A phenylalanine on a helix of pyrroline-5-carboxylate reductase sits at the centre of this site, with side chains from both the framework and CDR3 of a nanobody gathered around it. Every structure and every effect on binding described here comes from computation rather than experiment.

Target sequence: MKLGFIGAGNMGGAILRGYLSSGKIQPDDVFVCGRNMEKLEKLCHELEVHGCRTITELMEACDVILLGVKPNMFPEIMPQVAEKYEKNKVLVSMAAGITIENISEFVGPDAKIIRVMPNTPAMVKEAMTSVSRNANVEDECFSQVFDIFQSIGRAEEVDEQLIHCVIGVSGSSPAYTYMYIDALAEAAVHNGMDKEQAVIFAAQSVLGAAKMVLETGVDPVQLRINVCSPGGTTIEAVNTLQEKGFTELVQSGFQAAVEKSKRMSE

Starting nanobody: QVQLQESGGGLVQPGGSLRLSCIASGRLSDDAIIGWFRQVPGKERTFVSGIQWGDGTTYYVNSVKGRFTISRDRAKNTVYLQMNSLKPEDTAVYYCAALPPGRFLGYWGQGTQVTVSS

Here is the predicted structure of the unmutated complex.
């Protein structure tokens, strides 16, 4: 497999580094192009991958092409991609607001297109990535691309129609989680804890709770109940958060992200 | 903000030629790509050719390379598609589109019918 990255910012770089470290692809089979030649040359030297001067050069060399540019760059890049597209190539897009149908208008109705929605914990190999394909992508081809995203965390196939929900639940939620961590740490500081230590305690507690959900498969509500001993401190905190509207607050943030995502696709 | 009006479609025999025109009302950014898409009934609209408004760089899909030529006249705010050696598979409604930076889905014209029949 010859893998190309059109654009390799923070997310593209995390995917590239994660997949290379898995040993499933050799640097000699990886190609990158981007607008900033100085940054491109540094990246390609560090990772020992091929730099391409043009999108055309990358398209000619690659079988799987990751479109790692911001949505506002798609009008500029897609005519170049379309000029060199062939049915044996797979396009993988991570751009918010750009649909599979949008891309197929450039490269044709028979094109193989996969849309992904990773999140920023890819930088520590703990991403949650949704993977959506059109009807032209066969299982073998899909599995090849799916493996890329398994190298940076968890991946799940979803229908593209759920992409806005994915953005709300995993795309934007690292930010909600950082807000939660900071809120706990600041409360601890007001109660005498050092800030650096407070952040470590809060972050590790969030990590551990999330890991309990994933590893046990137990419903999060039941896990919450399980840590509440009668007359204990935890039930007092839980009751306070519920009374103050924790659930509605989080869902409101989720919904704001979903509505913005829908507007970006208009 | 930008309105596009296509003209020049019609009926032609295989091997013939047509020239499509697209007049834009409104300012086109130098970074914009102005292009042609075509749609066969019952199928998705697909890219044919494009030109970057500022520097004149052109793009063509393989099926039209060597037969179609895109050009622009900045003074007339107009893009042309010269279609030579037309084939029955070129039969479609041809849409002009302006693809400015920022929003992926740009501005579209109403379309002009091109029919190539023997």
């Amino acid at each position: 497999m010859k893998l190309g990255f059109i654009g390799a910012g923070n997310m593209g770089g995390a995917i590239l580094r994660g997949y290379l470290s898995s040993g499933k692809i050799q640097p000699d089979d990886v190609f990158v192009c981007g607008r900033n030649m100085e940054k491109l040359e540094k990246l390609c030297h560090e990772l020992e991958v091929h730099g391409c001067r043009t999108i055309t050069e990358l398209m000619e060399a690659c079988d799987v092409i990751l479109l790692g540019v911001k949505p506002n760059m798609f009008p500029e890049i897609m005519p170049q991609v379309a000029e060199k597209y062939e049915k044996n190539k797979v396009l993988v897009s991570m751009a918010a607001g750009i649909t599979i149908e949008n891309i197929s208008e450039f490269v044709g109705p028979d094109a193989k297109i996969i849309r992904v929605m990773p999140n920023t914990p890819a930088m520590v190999k703990e991403a949650m990535t949704s993977v959506s394909r059109n009807a032209n992508v066969e299982d073998e081809c899909f599995s090849q691309v799916f493996d890329i995203f398994q190298s940076i965390g968890r991946a799940e196939e979803v229908d593209e129609q759920l992409i806005h929900c994915v953005i709300g639940v995993s795309g934007s939620s690292p930010a909600y989680t950082y807000m939660y961590i900071d809120a706990l740490a600041e409360a601890a500081v007001h109660n005498g804890m050092d800030k650096e230590q407070a952040v470590i305690f809060a972050a590790q507690s969030v990590l551990g709770a999330a890991k309990m959900v994933l590893e046990t498969g137990v419903d999060p509500v039941q896990l919450r109940i399980n840590v509440c001993s009668p007359g204990g401190t935890t039930i007092e905190a839980v009751n306070t958060l519920q009374e103050k509207g924790f659930t509605e607050l989080v869902q409101s943030g989720f919904q704001a992200a979903v509505e913005k995502s829908k507007r970006m696709s208009e | 903000q930008v309105q596009l009006q296509e003209s020049g479609g019609g009926l032609v025999q295989p091997g013939g030629s047509l020239r499509l025109s697209c007049i834009a009302s409104g300012r086109l950014s130098d970074d914009a790509i102005i292009g042609w898409f075509r749609q066969v009934p019952g199928k998705e609209r697909t890219f044919v050719s494009g030109i970057q408004w500022g520097d004149g760089t052109t793009y063509y899909v393989n099926s039209v390379k060597g037969r179609f030529t895109i050009s622009r006249d900045r003074a007339k705010n107009t893009v042309y598609l010269q279609m030579n050696s037309l084939k029955p598979e070129d039969t479609a409604v041809y849409y002009c589109a302006a693809l400015p930076p920022g929003r992926f889905l740009g501005y579209w014209g109403q379309g002009t019918q091109v029919t190539v029949s023997s």

Numbering runs sequentially along each chain, not by an antibody scheme. That phenylalanine is target Phe106, and it meets binder Phe37, Phe47, Leu99 and Phe104. Nearby, binder Arg45 forms a salt bridge with target Glu105, while binder Ile33 and Tyr59 rest against Pro79 on another target helix. Each mutant is built on the best design so far, called the parent sequence.

With F104W and L105R in CDR3, predicted affinity is much higher. Trp104 keeps the old ring's contacts with target Phe74, Pro75, Ile98, Asn102 and Phe106, but loses Met78. Where Leu105 lay against target Asn102, Arg105 hydrogen-bonds to the backbone of target Ser265 and Glu266. Binder Gly102 also gains a backbone hydrogen bond to target Asn72. The broader ring and the long hydrogen-bond donor may both help, and both enter the parent sequence.

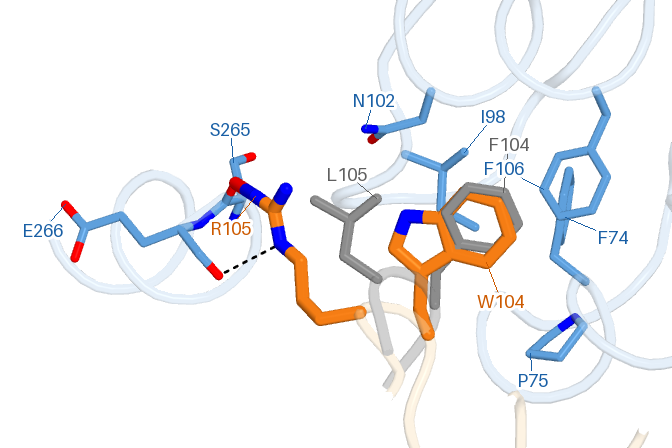
F104W and L105R near target Pro75, Ile98, Phe106 and Glu266, with old side chains gray, new ones orange and target residues blue. Throughout, dashed lines are the polar contacts of just the one model drawn; the text follows the consensus of the predictions, so the two can differ.

Y59N with L99V weakens the modelled interaction. In CDR2, Asn59 still touches target Pro79 and Gln80, and swaps tyrosine's packing against Glu83 for a hydrogen bond. In CDR3, the shorter Val99 meets target Pro75 instead of Phe106. The binder's Arg45 salt bridge and Gly102 hydrogen bond also disappear, so the losses probably outweigh the new bond.

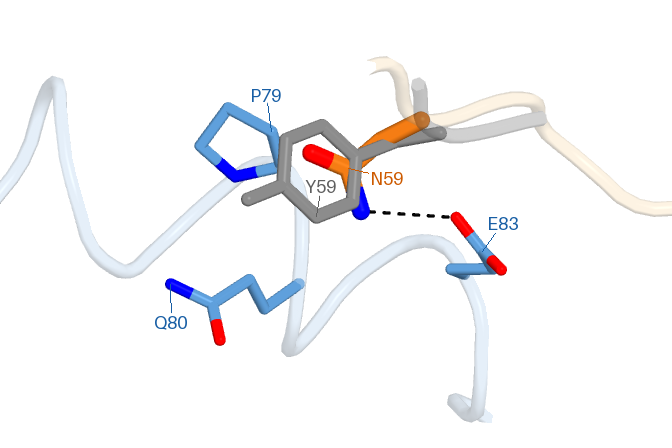
Y59N beside target Pro79, Gln80 and Glu83.

Pairing Y59N with R103Y also has a negative predicted effect. Asn59 behaves as before, while Tyr103 in CDR3 finds no stable partner where arginine only grazed target Pro75. Binder Ile33 leaves target Pro79, and the Gly102 bond goes again. Losing the ring at 59 is the common suspect, though it is never tested alone.

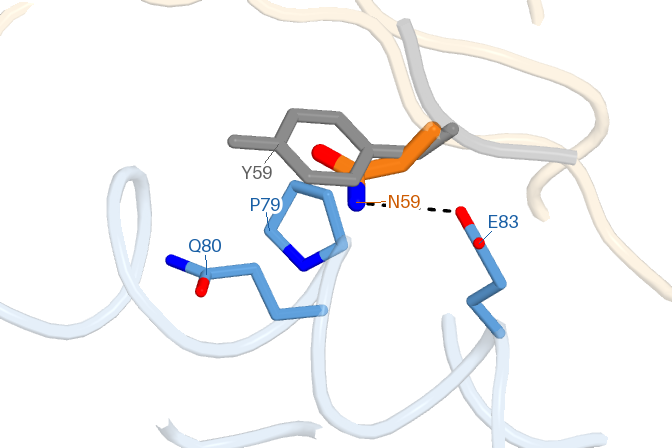
Target Pro79, Gln80 and Glu83 around Y59N.

The I33L, Y59F mutant is predicted to bind worse. In CDR1, Leu33 keeps isoleucine's contact with target Pro79 but not Glu76, and the binder's Gly102 bond is lost. Phe59 covers the same residues as tyrosine, so its contacts reveal no clear cost of removing the hydroxyl.

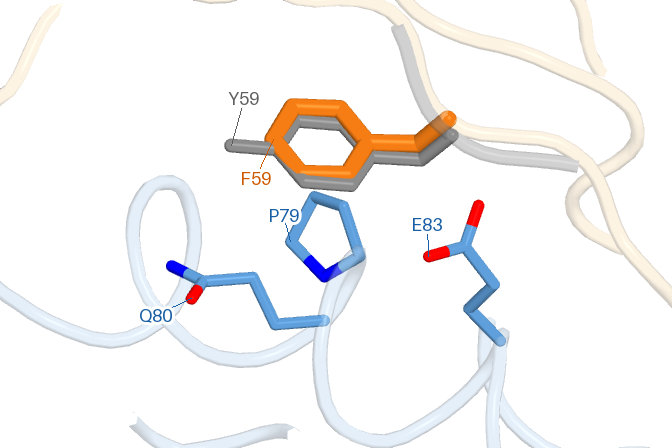
Y59F with target Pro79, Gln80 and Glu83.

Y59S plus P100K gives much lower predicted affinity. The nanobody cannot be placed reliably on the target, leaving no new contacts to interpret. Serine would cover far less of the target's Pro79 to Glu83 stretch, and replacing binder Pro100, which only brushes target Pro75, might loosen CDR3.

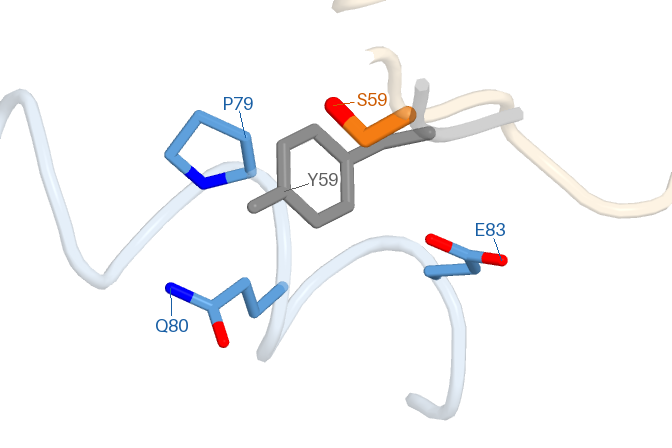
Y59S shown with target Pro79, Gln80 and Glu83.

When D31A accompanies I33L, the modelled interaction gets much stronger. Where isoleucine touched target Glu76 and Pro79, Leu33 now lies against Pro75, Pro79 and Phe106, a more hydrophobic setting. Binder Pro101 picks up target Asn72 and Arg105 reaches the target Gly97 backbone, although the Gly102 bond is lost. Binder position 31 has no lasting contact either way, but removing its charge near an acidic surface, or reshaping CDR1, could matter. Since I33L also appeared in a weaker mutant, the credit belongs to the pair, and both are carried forward.

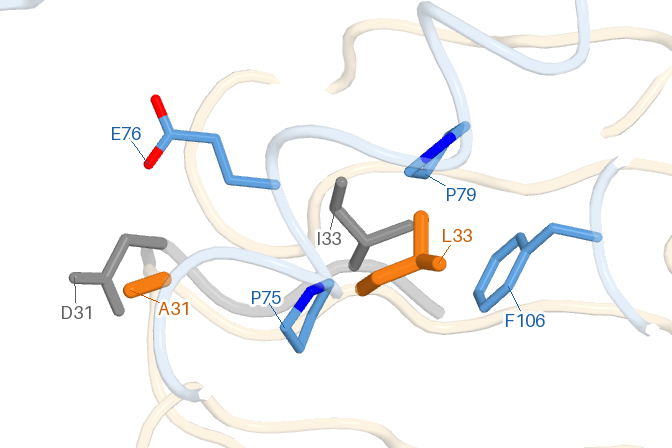
I33L and D31A with target Pro75, Glu76, Pro79 and Phe106.

For Y59D with L99I, the predicted effect is strongly negative. Of tyrosine's packing partners, Asp59 retains only target Pro79, and it puts a negative charge beside Glu83, which likely repels it. Binder Tyr60 loses its backbone hydrogen bond to that glutamate. Ile99 keeps target Pro75 but, like valine earlier, misses Phe106, suggesting that beta-branching fits poorly here.

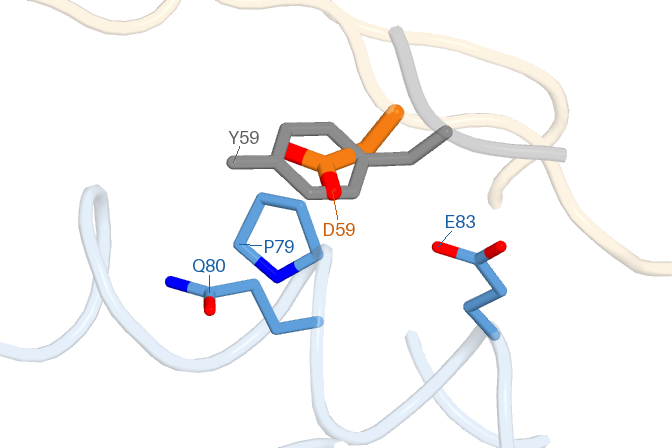
Y59D next to target Pro79, Gln80 and Glu83.

Restoring the starting residues with W104F and R105L makes predicted affinity much lower. Tryptophan in the parent sequence touches target Pro71, Pro75, Ile98 and Asn102, whereas phenylalanine misses the prolines. Leu105 returns to target Asn102, and its side chain cannot replace arginine's hydrogen bonds to the backbone of Gly97, Met264, Ser265 and Glu266. This supports the pair again without separating its members.

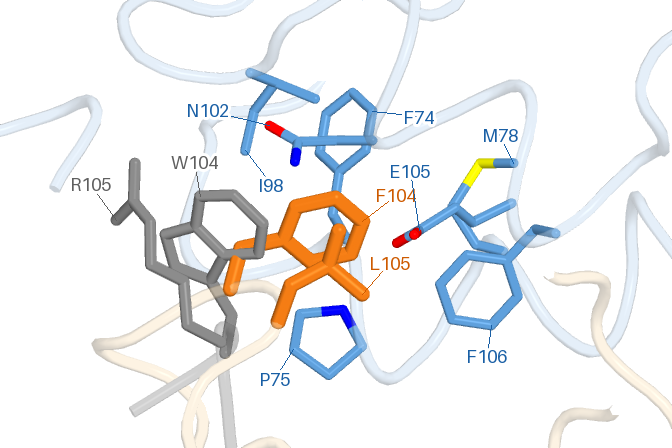
W104F and R105L among target Phe74, Pro75, Ile98, Asn102 and Phe106.

Y59I together with R105K is predicted to bind far worse. No trustworthy arrangement of the complex emerges, so any explanation is tentative. Lysine keeps the charge but lacks arginine's broad, branched set of donors, and isoleucine lacks tyrosine's flat face.

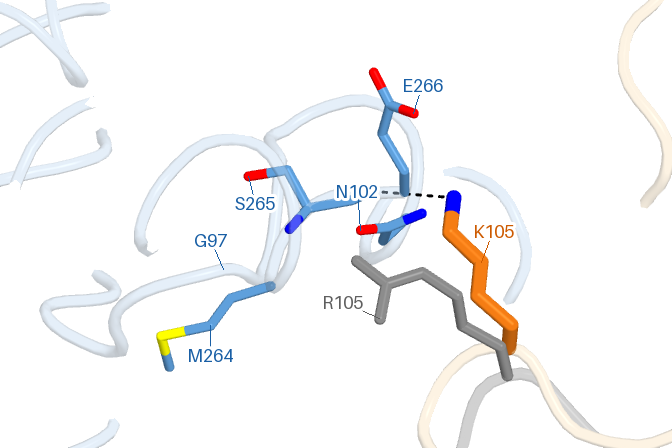
R105K with target Gly97, Asn102, Met264, Ser265 and Glu266.

Replacing the CDR3 prolines through P100E and P101W greatly weakens the modelled interaction. Local contacts change little: binder position 100 still skims target Pro75, and 101 still meets Asn72. Further along the loop, Trp104 loses target Pro71 and Arg105 loses target Gly97. The prolines may hold CDR3 in shape, and another carboxylate may be unwelcome on this acidic surface.

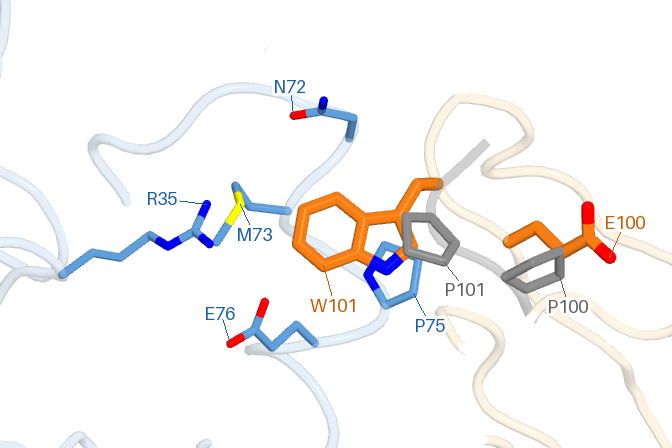
P100E and P101W with target Arg35, Asn72, Met73, Pro75 and Glu76.

L33F and Q52Y have a large negative predicted effect. The model gives no dependable binding geometry. Leu33 fits against target Pro75, Pro79 and Phe106, and Gln52 in CDR2 lightly touches target Pro75 and Glu76, so aromatic rings at both may crowd that helix.

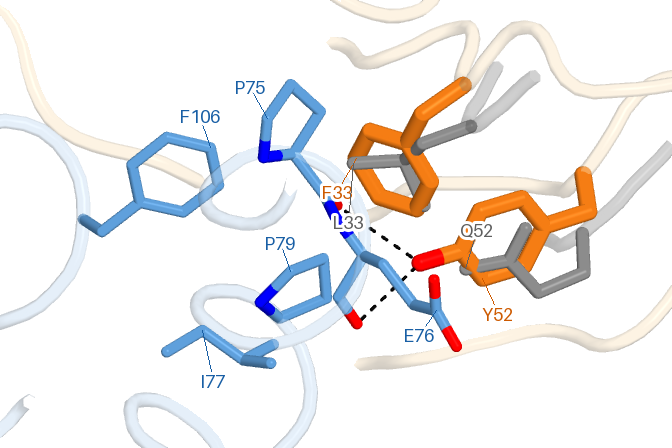
L33F and Q52Y with target Pro75, Glu76, Pro79 and Phe106.

Predicted affinity is far lower with Y59F and P101V. Phe59 stays on target Pro79 and Gln80 but loses Glu83, and Val101 hardly reaches proline's partner, target Asn72. Binder Leu33 slips off target Pro75 and Phe106, and Trp104 off Pro71. Phe59 kept Glu83 in the earlier mutant, so the missing hydroxyl is unlikely to be the whole explanation.

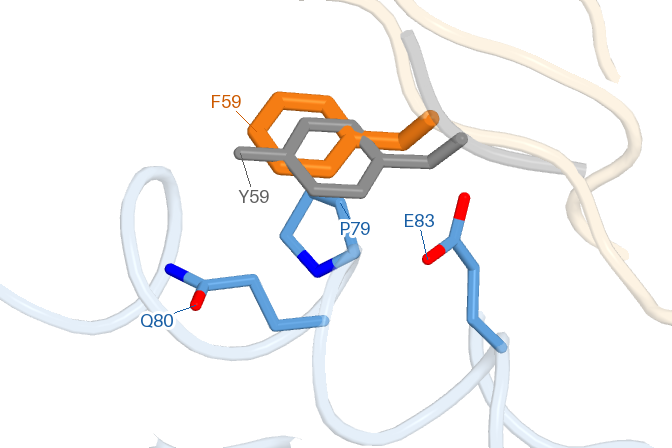
Target Pro79, Gln80 and Glu83 alongside Y59F.

Combining Y59N with R105Y leaves the modelled interaction much weaker. The nanobody's placement is too uncertain to assign contacts. Plausibly, a rigid tyrosine at 105 cannot reproduce arginine's bonds to the target backbone, adding to the cost of losing the ring at 59.

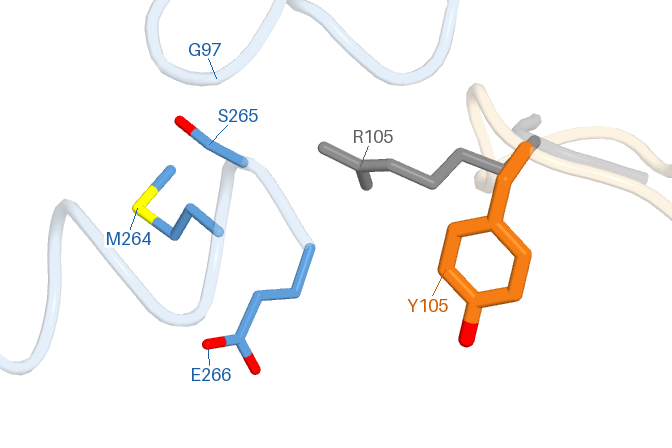
R105Y with target Gly97, Met264, Ser265 and Glu266.

The G102S, R103N mutant is predicted to bind better, and it becomes the parent sequence. Neither CDR3 position holds a consistent target contact before or after, so contacts do not explain the gain. An effect on loop conformation is possible.

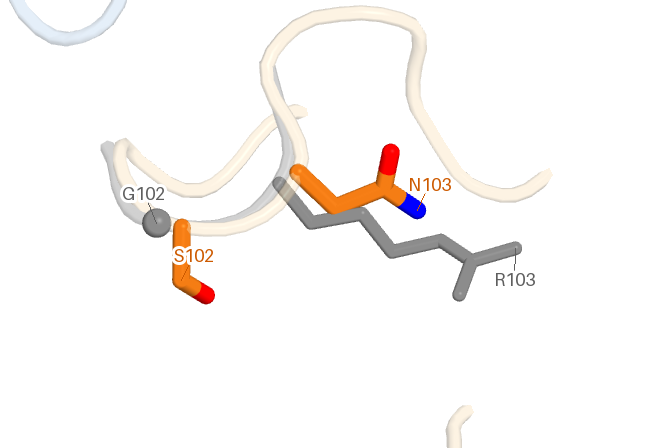
G102S and R103N, with no target residue close enough to be drawn.

The best design carries the substitutions D31A, I33L, G102S, R103N, F104W and L105R. Its interface is modelled with confidence, and its predicted affinity is much higher than that of the starting nanobody.

Final sequence: QVQLQESGGGLVQPGGSLRLSCIASGRLSDAALIGWFRQVPGKERTFVSGIQWGDGTTYYVNSVKGRFTISRDRAKNTVYLQMNSLKPEDTAVYYCAALPPSNWRGYWGQGTQVTVSS

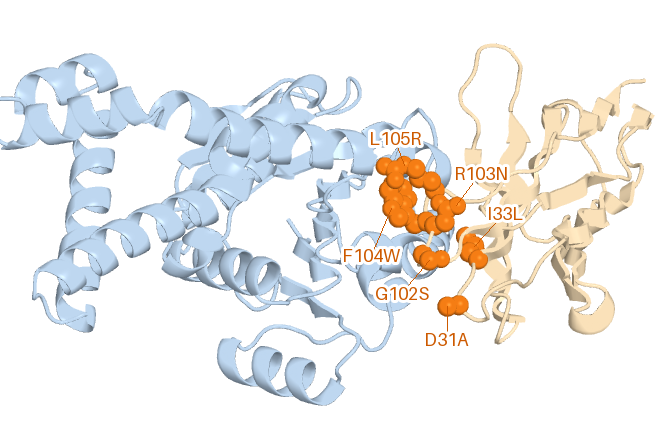
The final complex, with the target pale blue, the binder pale orange and side chains that differ from the start as orange spheres.

For this target, the predictions favor hydrophobic cover over its Pro75, Pro79 and Phe106, supplied by binder leucines at 33 and 99 and framework phenylalanines at 37 and 47. In CDR3, they favor tryptophan at 104, spanning target Pro71 and Ile98, paired with arginine at 105 to hydrogen-bond to the target backbone. Binder Tyr59 belongs along target Pro79 to Glu83, and Arg45 beside target Glu105. Keep the binder's prolines at 100 and 101. Its Ala31, Ser102 and Asn103 are favored too, despite making no stable contact.

The predictions argue against an acidic residue facing target Glu83, beta-branching at binder position 99, aromatic bulk at 33 and 52 together, and every replacement tried for Tyr59 or Arg105. All substitutions come in pairs, so each single-position preference remains an inference.